Redesigning a minibinder for a bacterial response regulator

The target is a response regulator from Bacteroidota, or possibly one domain of it.

Target sequence: MQKHILIIDDNKDLLTMLTAMLKTRGYQVSVSETAEAILDRVKEVKPDLIMMDMLLSGADGRDVCRLIKGDEAIAAIPLLMLSAYPQAVDDCLAAGADGFVEKPFDMKVLLSKLSSLHG

Starting binder, 64 residues: SLRDFLIRYYKRLLKDFRKDRPLSKAAKGDEEAEAKAYRKKIVKTLKKQFPEFKGIDELLDANN

Predicted structure:
């Protein structure tokens, strides 16, 4: 069964590159450039895994993570936090993230982490 | 083009580093030293991801 990843990041170049690479590896991919109505978006998409940037346009991804993990309908969905600041790992995990990946990331390492999270 | 993408991605990563850092409770050190180390990490990682693109070091250093 094809796994579905939702990527939340306002970097269009990263979204384009990552979507292409993940689709080549057999994933279905949905994207969002904003956190606007993201809880509704997650409920509509029903992804097997969420990748979310810590810095979102006008929003802190850690706060969005807390909102997702506080919503019983979607809290169980694995959530991988992304950040350009590698020392933010503990901050992201404290917000409820199931994993953390620094940018830029090695694609082999990213794919291994995705596989381990979505099962 | 791949060249234009690498420049945009590199500059965006640097911008994001500077914006993410003050949001973190761990941000206590010399920001300039951390940024310098981060730039080196970007170059190393992008060279590994795009090994057939020659001159990534020179390209990214010129857009520092």
């Amino acid at each position: 069964m094809q796994k579905h990843i939702l990527i939340i990041d306002d970097n269009k170049d990263l979204l384009t590159m990552l979507t292409a690479m993940l689709k080549t590896r057999g994933y279905q991919v949905s994207v969002s450039e904003t956190a606007e109505a993201i809880l509704d978006r997650v409920k509509e998409v029903k992804p097997d895994l969420i990748m979310m940037d810590m810095l979102l346009s006008g929003a802190d991804g850690r706060d969005v993570c807390r909102l997702i993990k506080g919503d019983e309908a979607i809290a169980a969905i694995p959530l991988l936090m992304l950040s350009a600041y590698p020392q933010a790992v503990d901050d992201c995990l404290a917000a409820g993230a199931d994993g953390f990946v620094e940018k830029p990331f090695d694609m082999k390492v990213l794919l291994s982490k995705l596989s381990s999270l979505h099962g | 083009s791949l060249r234009d993408f690498l420049i945009r991605y590199y500059k965006r990563l640097l911008k994001d580093f500077r914006k993410d850092r003050p949001l973190s409770k761990a941000a206590k050190g010399d920001e300039e030293a951390e940024a310098k180390a981060y730039r080196k990490k970007i170059v190393k990682t992008l060279k590994k991801q795009f090994p057939e693109f020659k001159g990534i070091d020179e390209l990214l250093d010129a857009n520092n």

The site on the target combines nonpolar patches (Leu14 and Met17, Met54 and Leu55, Ala84 and Tyr85, and Pro104) with charged residues such as Asp10, Asp13, Glu102 and Lys103. The binder meets it with two helices and the loop between them. All structures and changes in binding described here come from computation, not experiment. Each variant is built on the best design so far, called the reference, and compared with it.

1. What does I42M do in the binder's second helix, where Ile42 rests against target Pro104? Result: binding is expected to stay about the same, and the reference stands. Met42 keeps the contact and binder Leu46 also reaches Pro104, but the extra packing brings no clear benefit here.

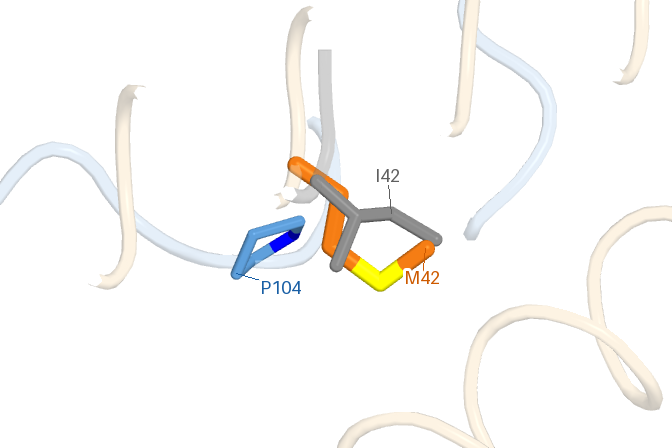
I42M beside target Pro104, with the old side chain in gray, the new one in orange and the target residue in blue. Throughout, dashed lines are the polar contacts of just the one model drawn; the description keeps to bonds found in a majority of the models.

2. How does E34V/K41I fare, given that binder Glu34 hydrogen-bonds to target Tyr85 and binder Lys41 forms a salt bridge with target Glu102? Result: this variant is expected to be a much weaker binder and is dropped. It cannot be placed reliably on the target. Neither nonpolar side chain can make the old polar bond, a plausible cause, though their effects cannot be separated.

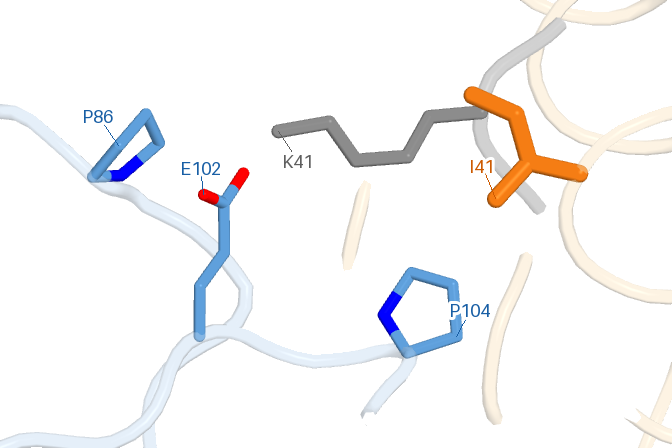
K41I with target Pro86, Glu102 and Pro104.

3. What about L23D, where binder Leu23 touches target Met54 and hydrogen-bonds through its backbone to target Arg62? Result: predicted binding is essentially unchanged, so the reference stays. Asp23 makes no lasting contact, and binder Ser24 loses its contacts too. Binder Arg8 and Pro22 gain packing against target Asp13 and Tyr85, respectively, which may compensate.

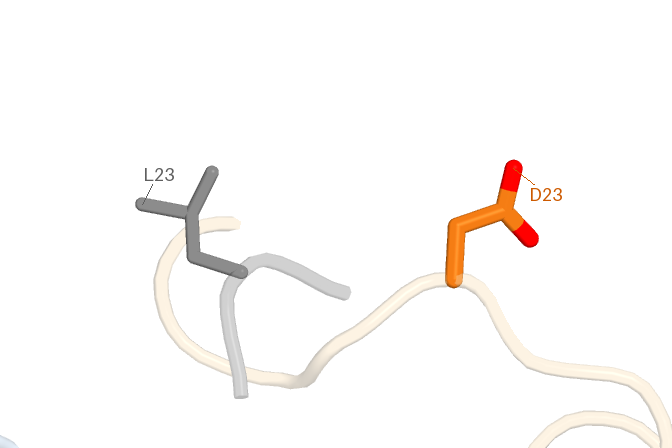
L23D, with the old binder overlaid on the new pose and no target residue near enough to draw.

4. Does L23M/A26E matter, with binder Leu23 against target Met54 and the loop's Ala26 against target Gln87? Result: the variant is expected to bind about as well as the reference and is not kept. Met23 retains the old contacts and adds target Leu55, Asp60 and packing against Arg62, while Glu26 stays on Gln87. Touching more of the target need not improve a design.

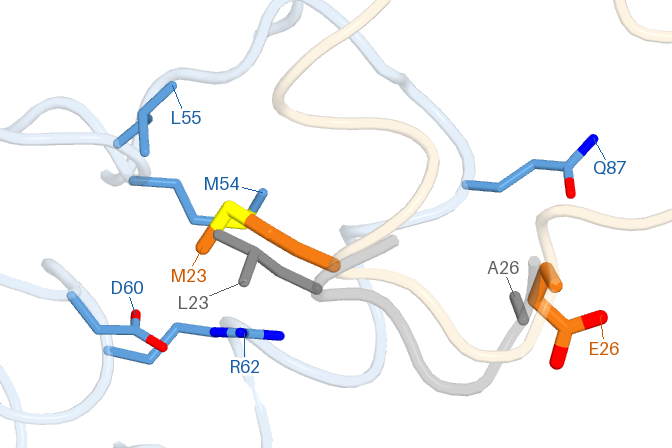
L23M/A26E with target Met54, Leu55, Asp60, Arg62 and Gln87.

5. What follows from D16E/D20P? Binder Asp16 pairs with target Lys103, binder Asp20 hydrogen-bonds to target Ser83 and the Ala84 backbone, and both lie near the like charge of target Asp53. Result: a much weaker binder is expected, and the pair is discarded. No dependable binding arrangement emerges. Proline cannot make Asp20's hydrogen bonds and may distort the first helix, although Glu16 could also contribute.

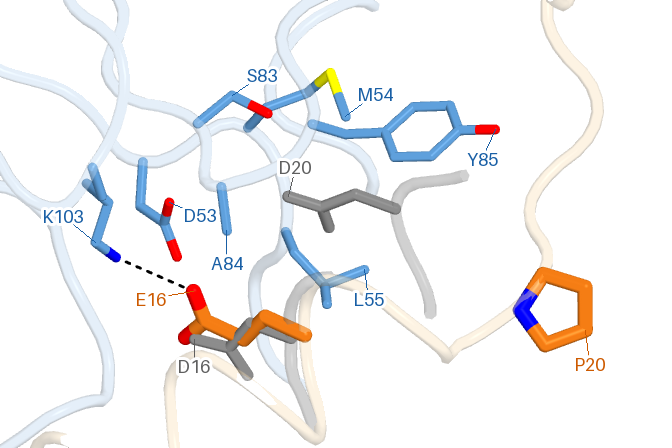
D16E/D20P with target residues including Asp53, Ser83, Ala84 and Lys103.

6. What happens with P22K/Y38Q? Binder Pro22 has no stable target contact, while binder Tyr38 lies against target Ala84, Lys103 and Pro104, hydrogen-bonding to the backbones of the first two. Result: the variant is expected to be a stronger binder and becomes the reference. Gln38 keeps the Ala84 bond, touches target Pro86 and hydrogen-bonds to target Glu102; Lys22 stays off the interface. Glutamine may suit this polar edge, or removing proline may steady the first helix.

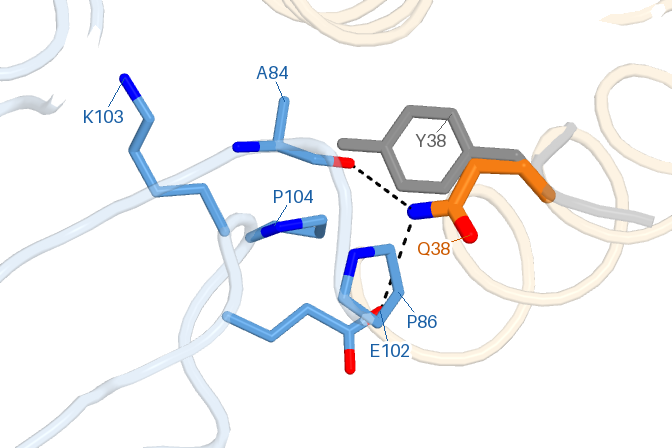
Y38Q with target Ala84, Pro86, Glu102, Lys103 and Pro104.

7. How does R12S/L46D compare? Binder Arg12 forms a salt bridge with target Asp10 and touches Asn11, while binder Leu46 only grazes target Pro104. Result: it is expected to be a far weaker binder and is set aside. Its position on the target is uncertain. Serine cannot supply the salt bridge, and aspartate puts a charge where leucine may support the fold; either could be responsible.

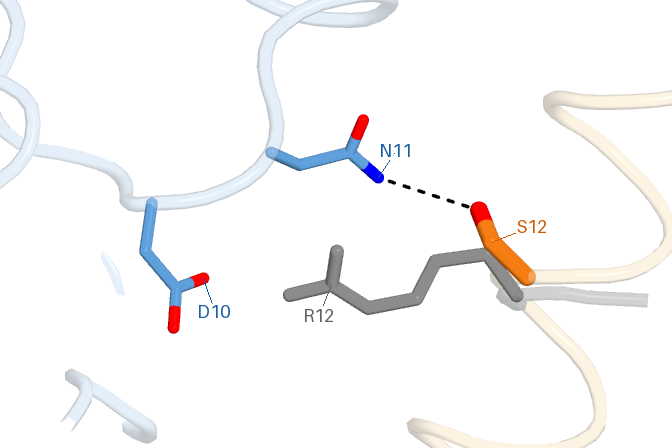
R12S with target Asp10 and Asn11.

8. What does I42M/V43K change, with binder Ile42 on target Pro104 and binder Val43 making no regular target contact? Result: a stronger binder is expected, and both replacements enter the reference. Met42 and binder Leu46 both meet Pro104, Lys43 finds no target partner, and binder Asp16 leaves target Leu55. I42M alone gave the same Pro104 packing without benefit in variant 1, so the gain may depend on Lys43 or on the changed background.

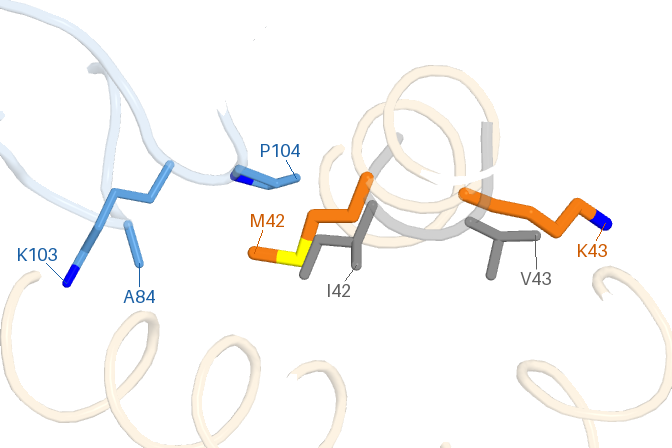
I42M/V43K with target Ala84, Lys103 and Pro104.

9. What about R21I/E34I, where binder Arg21 leans on target Tyr85 and binder Glu34 hydrogen-bonds to it? Result: this variant is expected to be a weaker binder, so the reference holds. Ile21 still meets Tyr85, but Ile34 only brushes it and target Gln87. The lost hydrogen bond may outweigh new packing by binder Asp16 and Asp20, consistent with variant 2, though neither isolates Glu34.

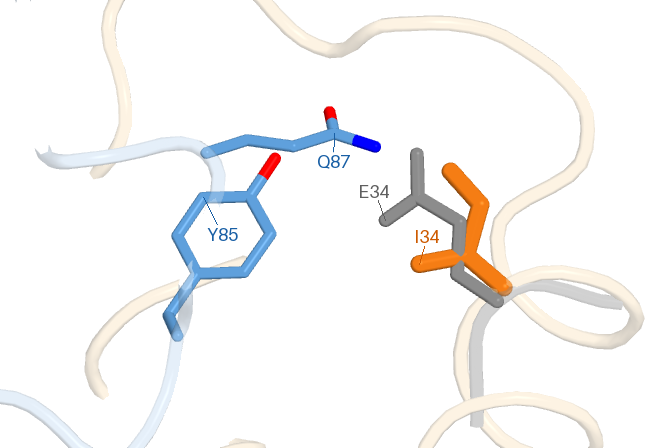
E34I with target Tyr85 and Gln87.

10. Does D20E/L23R shift anything, given binder Asp20's bonds to target Ser83 and Ala84, and binder Leu23's backbone bond to target Arg62? Result: no real change in binding is expected, and neither replacement is kept. Glu20 preserves both hydrogen bonds and adds packing, while Arg23 pairs with target Asp60 but sits near the positive Arg62. The binder also loses its salt bridge to target Lys103 and its hydrogen bonds to Asp91, so gains and losses may cancel.

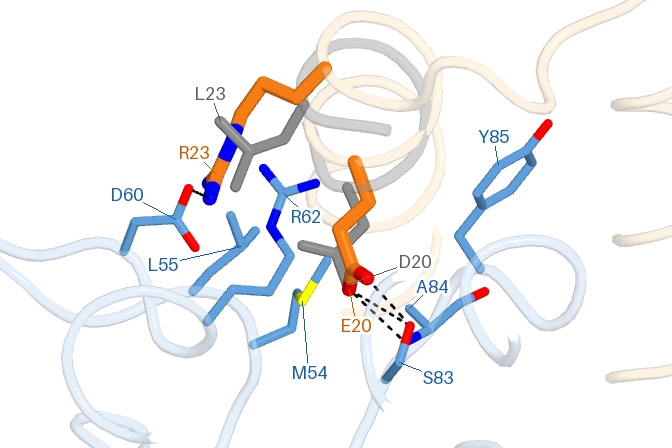
D20E/L23R with target residues including Asp60, Arg62, Ser83 and Ala84.

11. What comes of M42I/T45V, when binder Met42 and Thr45 both sit against target Pro104? Result: the expectation is a weaker binder, and the reference is retained. Both new side chains still touch Pro104, but binder Leu46 no longer does, and binder Gln38 trades target Pro86 for a bond to the Ala84 backbone. Reduced packing may matter, but isoleucine and methionine were equivalent in variant 1, so losing threonine's hydroxyl is also a candidate.

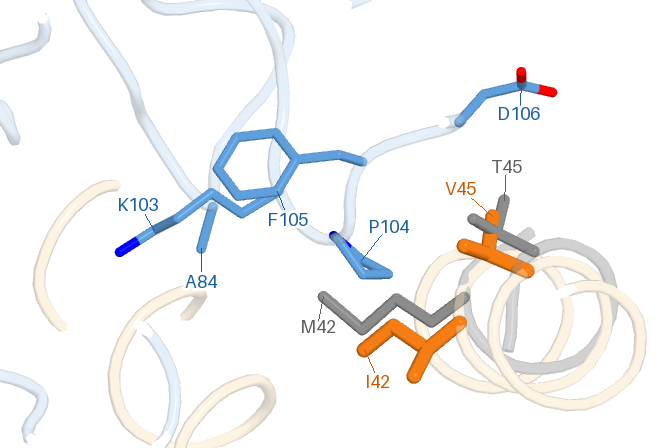
M42I/T45V with target Pro104 and its neighbors Ala84, Lys103, Phe105 and Asp106.

12. How does L23Y fare, now that binder Leu23 holds only its backbone bond to target Arg62? Result: the variant is expected to be a stronger binder and takes over as the reference. Tyr23 keeps that bond and lies against target Leu55, while binder Asp20 regains target Met54. The aromatic ring may fit this nonpolar patch particularly well. Reaching Leu55 is probably not the whole explanation, since methionine did so without benefit in variant 4.

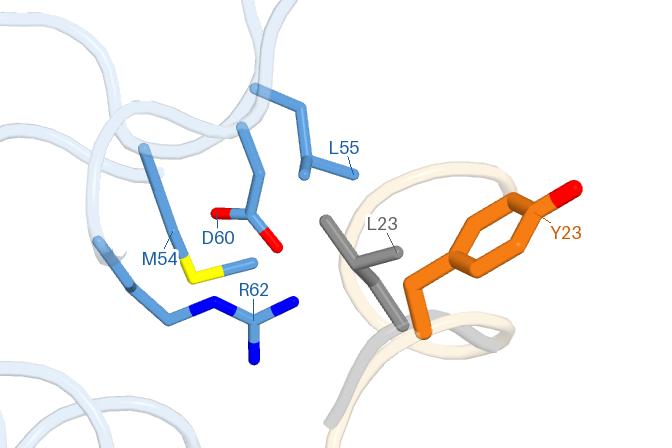
L23Y with target Met54, Leu55, Asp60 and Arg62.

13. What does S24P/A27P do to the binder's loop, where Ser24 touches target Tyr85 and hydrogen-bonds to target Asp91, and Ala27 skims Tyr85? Result: it is expected to give a weaker binder and is left behind. Neither proline holds a contact, and binder Lys25 and Ala26 lose target Asp91 and Gln87, respectively. The restricted backbone probably keeps the loop from following the target surface.

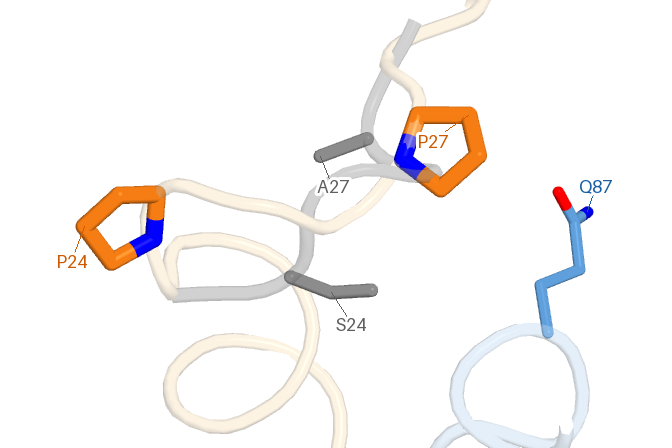
S24P/A27P near target Gln87, with the old binder overlaid on the new pose.

14. What about F5P/A27V, with binder Phe5 against target Asp13 and Met17, and binder Ala27 just reaching target Tyr85? Result: a much weaker binder is expected, and the reference remains. The variant has no convincing placement on the target. Proline removes the aromatic packing and may disturb the first helix, though a role for Val27 cannot be excluded.

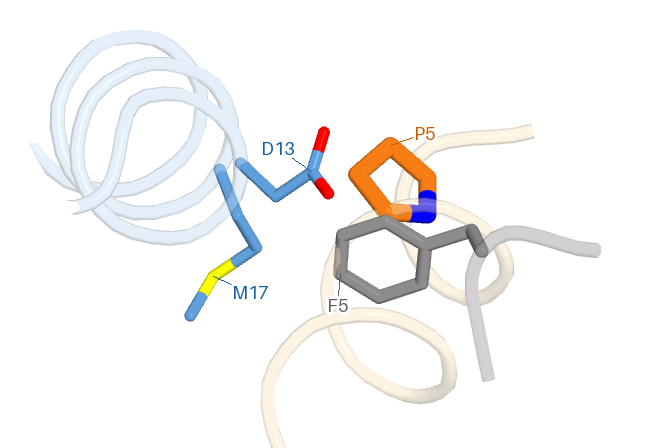
F5P with target Asp13 and Met17.

15. Does K41R make a difference, where binder Lys41 both touches and forms a salt bridge with target Glu102? Result: the variant is expected to be a comparable binder and is not adopted. Arg41 keeps the salt bridge, and binder Gln38 gains a bond to the backbone of target Ala84. Either positive side chain seems to serve.

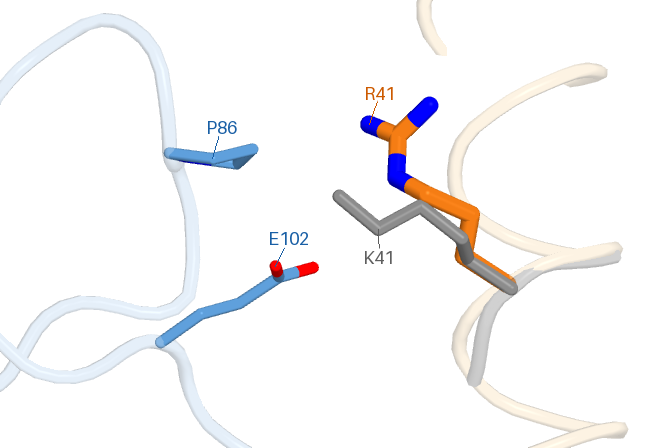
K41R with target Pro86 and Glu102.

16. What happens with F5R/T45M, where binder Phe5 covers target Asp13 and Met17, and binder Thr45 meets target Pro104? Result: this is expected to be a far weaker binder and is not carried forward. Both positions keep their partners; Arg5 adds target Thr16 and a salt bridge to Asp13, and Met45 adds target Phe105 and Asp106. However, the binder loses its salt bridge to target Lys103 and its hydrogen bond to Tyr85. Those losses, or a charge beside the nonpolar Met17, may outweigh the additions.

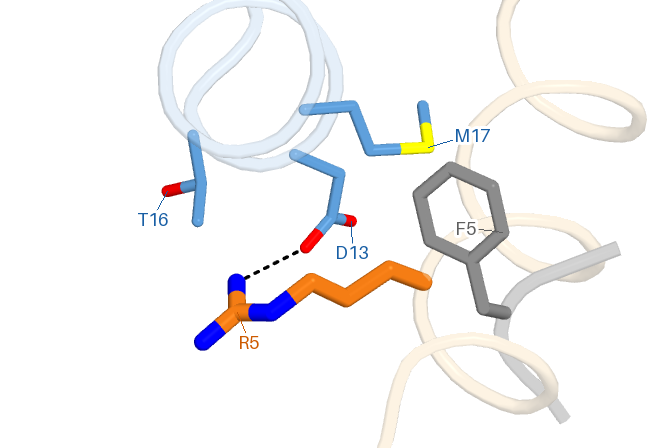
F5R with target Asp13, Thr16 and Met17.

The best design overall is variant 12, which carries P22K/L23Y/Y38Q/I42M/V43K and is expected to be a much stronger binder than the start, with a confidently modelled interface.

Final sequence: SLRDFLIRYYKRLLKDFRKDRKYSKAAKGDEEAEAKAQRKKMKKTLKKQFPEFKGIDELLDANN

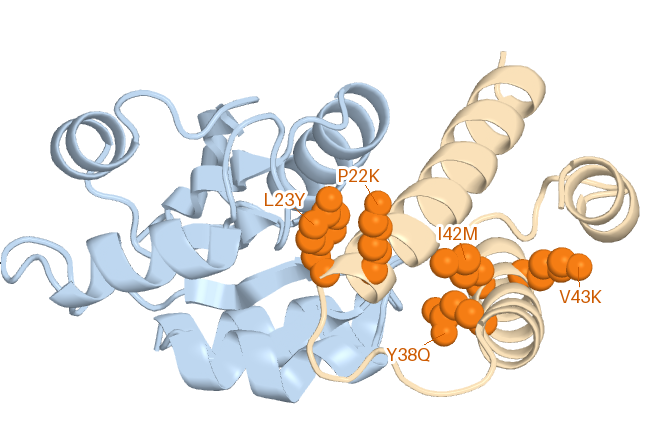
The final complex, with the target in pale blue, the binder in pale orange and side chains changed from the start as orange spheres.

What does this target want? The predictions favor nonpolar packing framed by matched polar groups. On the binder's first helix, aromatic Phe5 and Tyr9 cover target Met17, and Phe17 meets target Ala84 and Tyr85. Binder Arg12 and Asp16 pair with target Asp10 and Lys103, and an acidic side chain at position 20 bonds to target Ser83. Position 23 tolerates several side chains but does best with tyrosine, the only replacement to bring a predicted gain on its own.

On the second helix, the favored design has Glu34 bonding to target Tyr85, Gln38 beside target Pro86, a positive residue at 41 facing target Glu102, and Met42, Thr45 and Leu46 around target Pro104. Binder Lys22 and Lys43 accompany gains without steadily touching the target. Although the evidence comes from paired replacements, the predictions argue against proline at contact positions in the first helix or loop, against charge at binder positions 5 and 46, and against giving up the polar bonds made at 12, 34 and 41.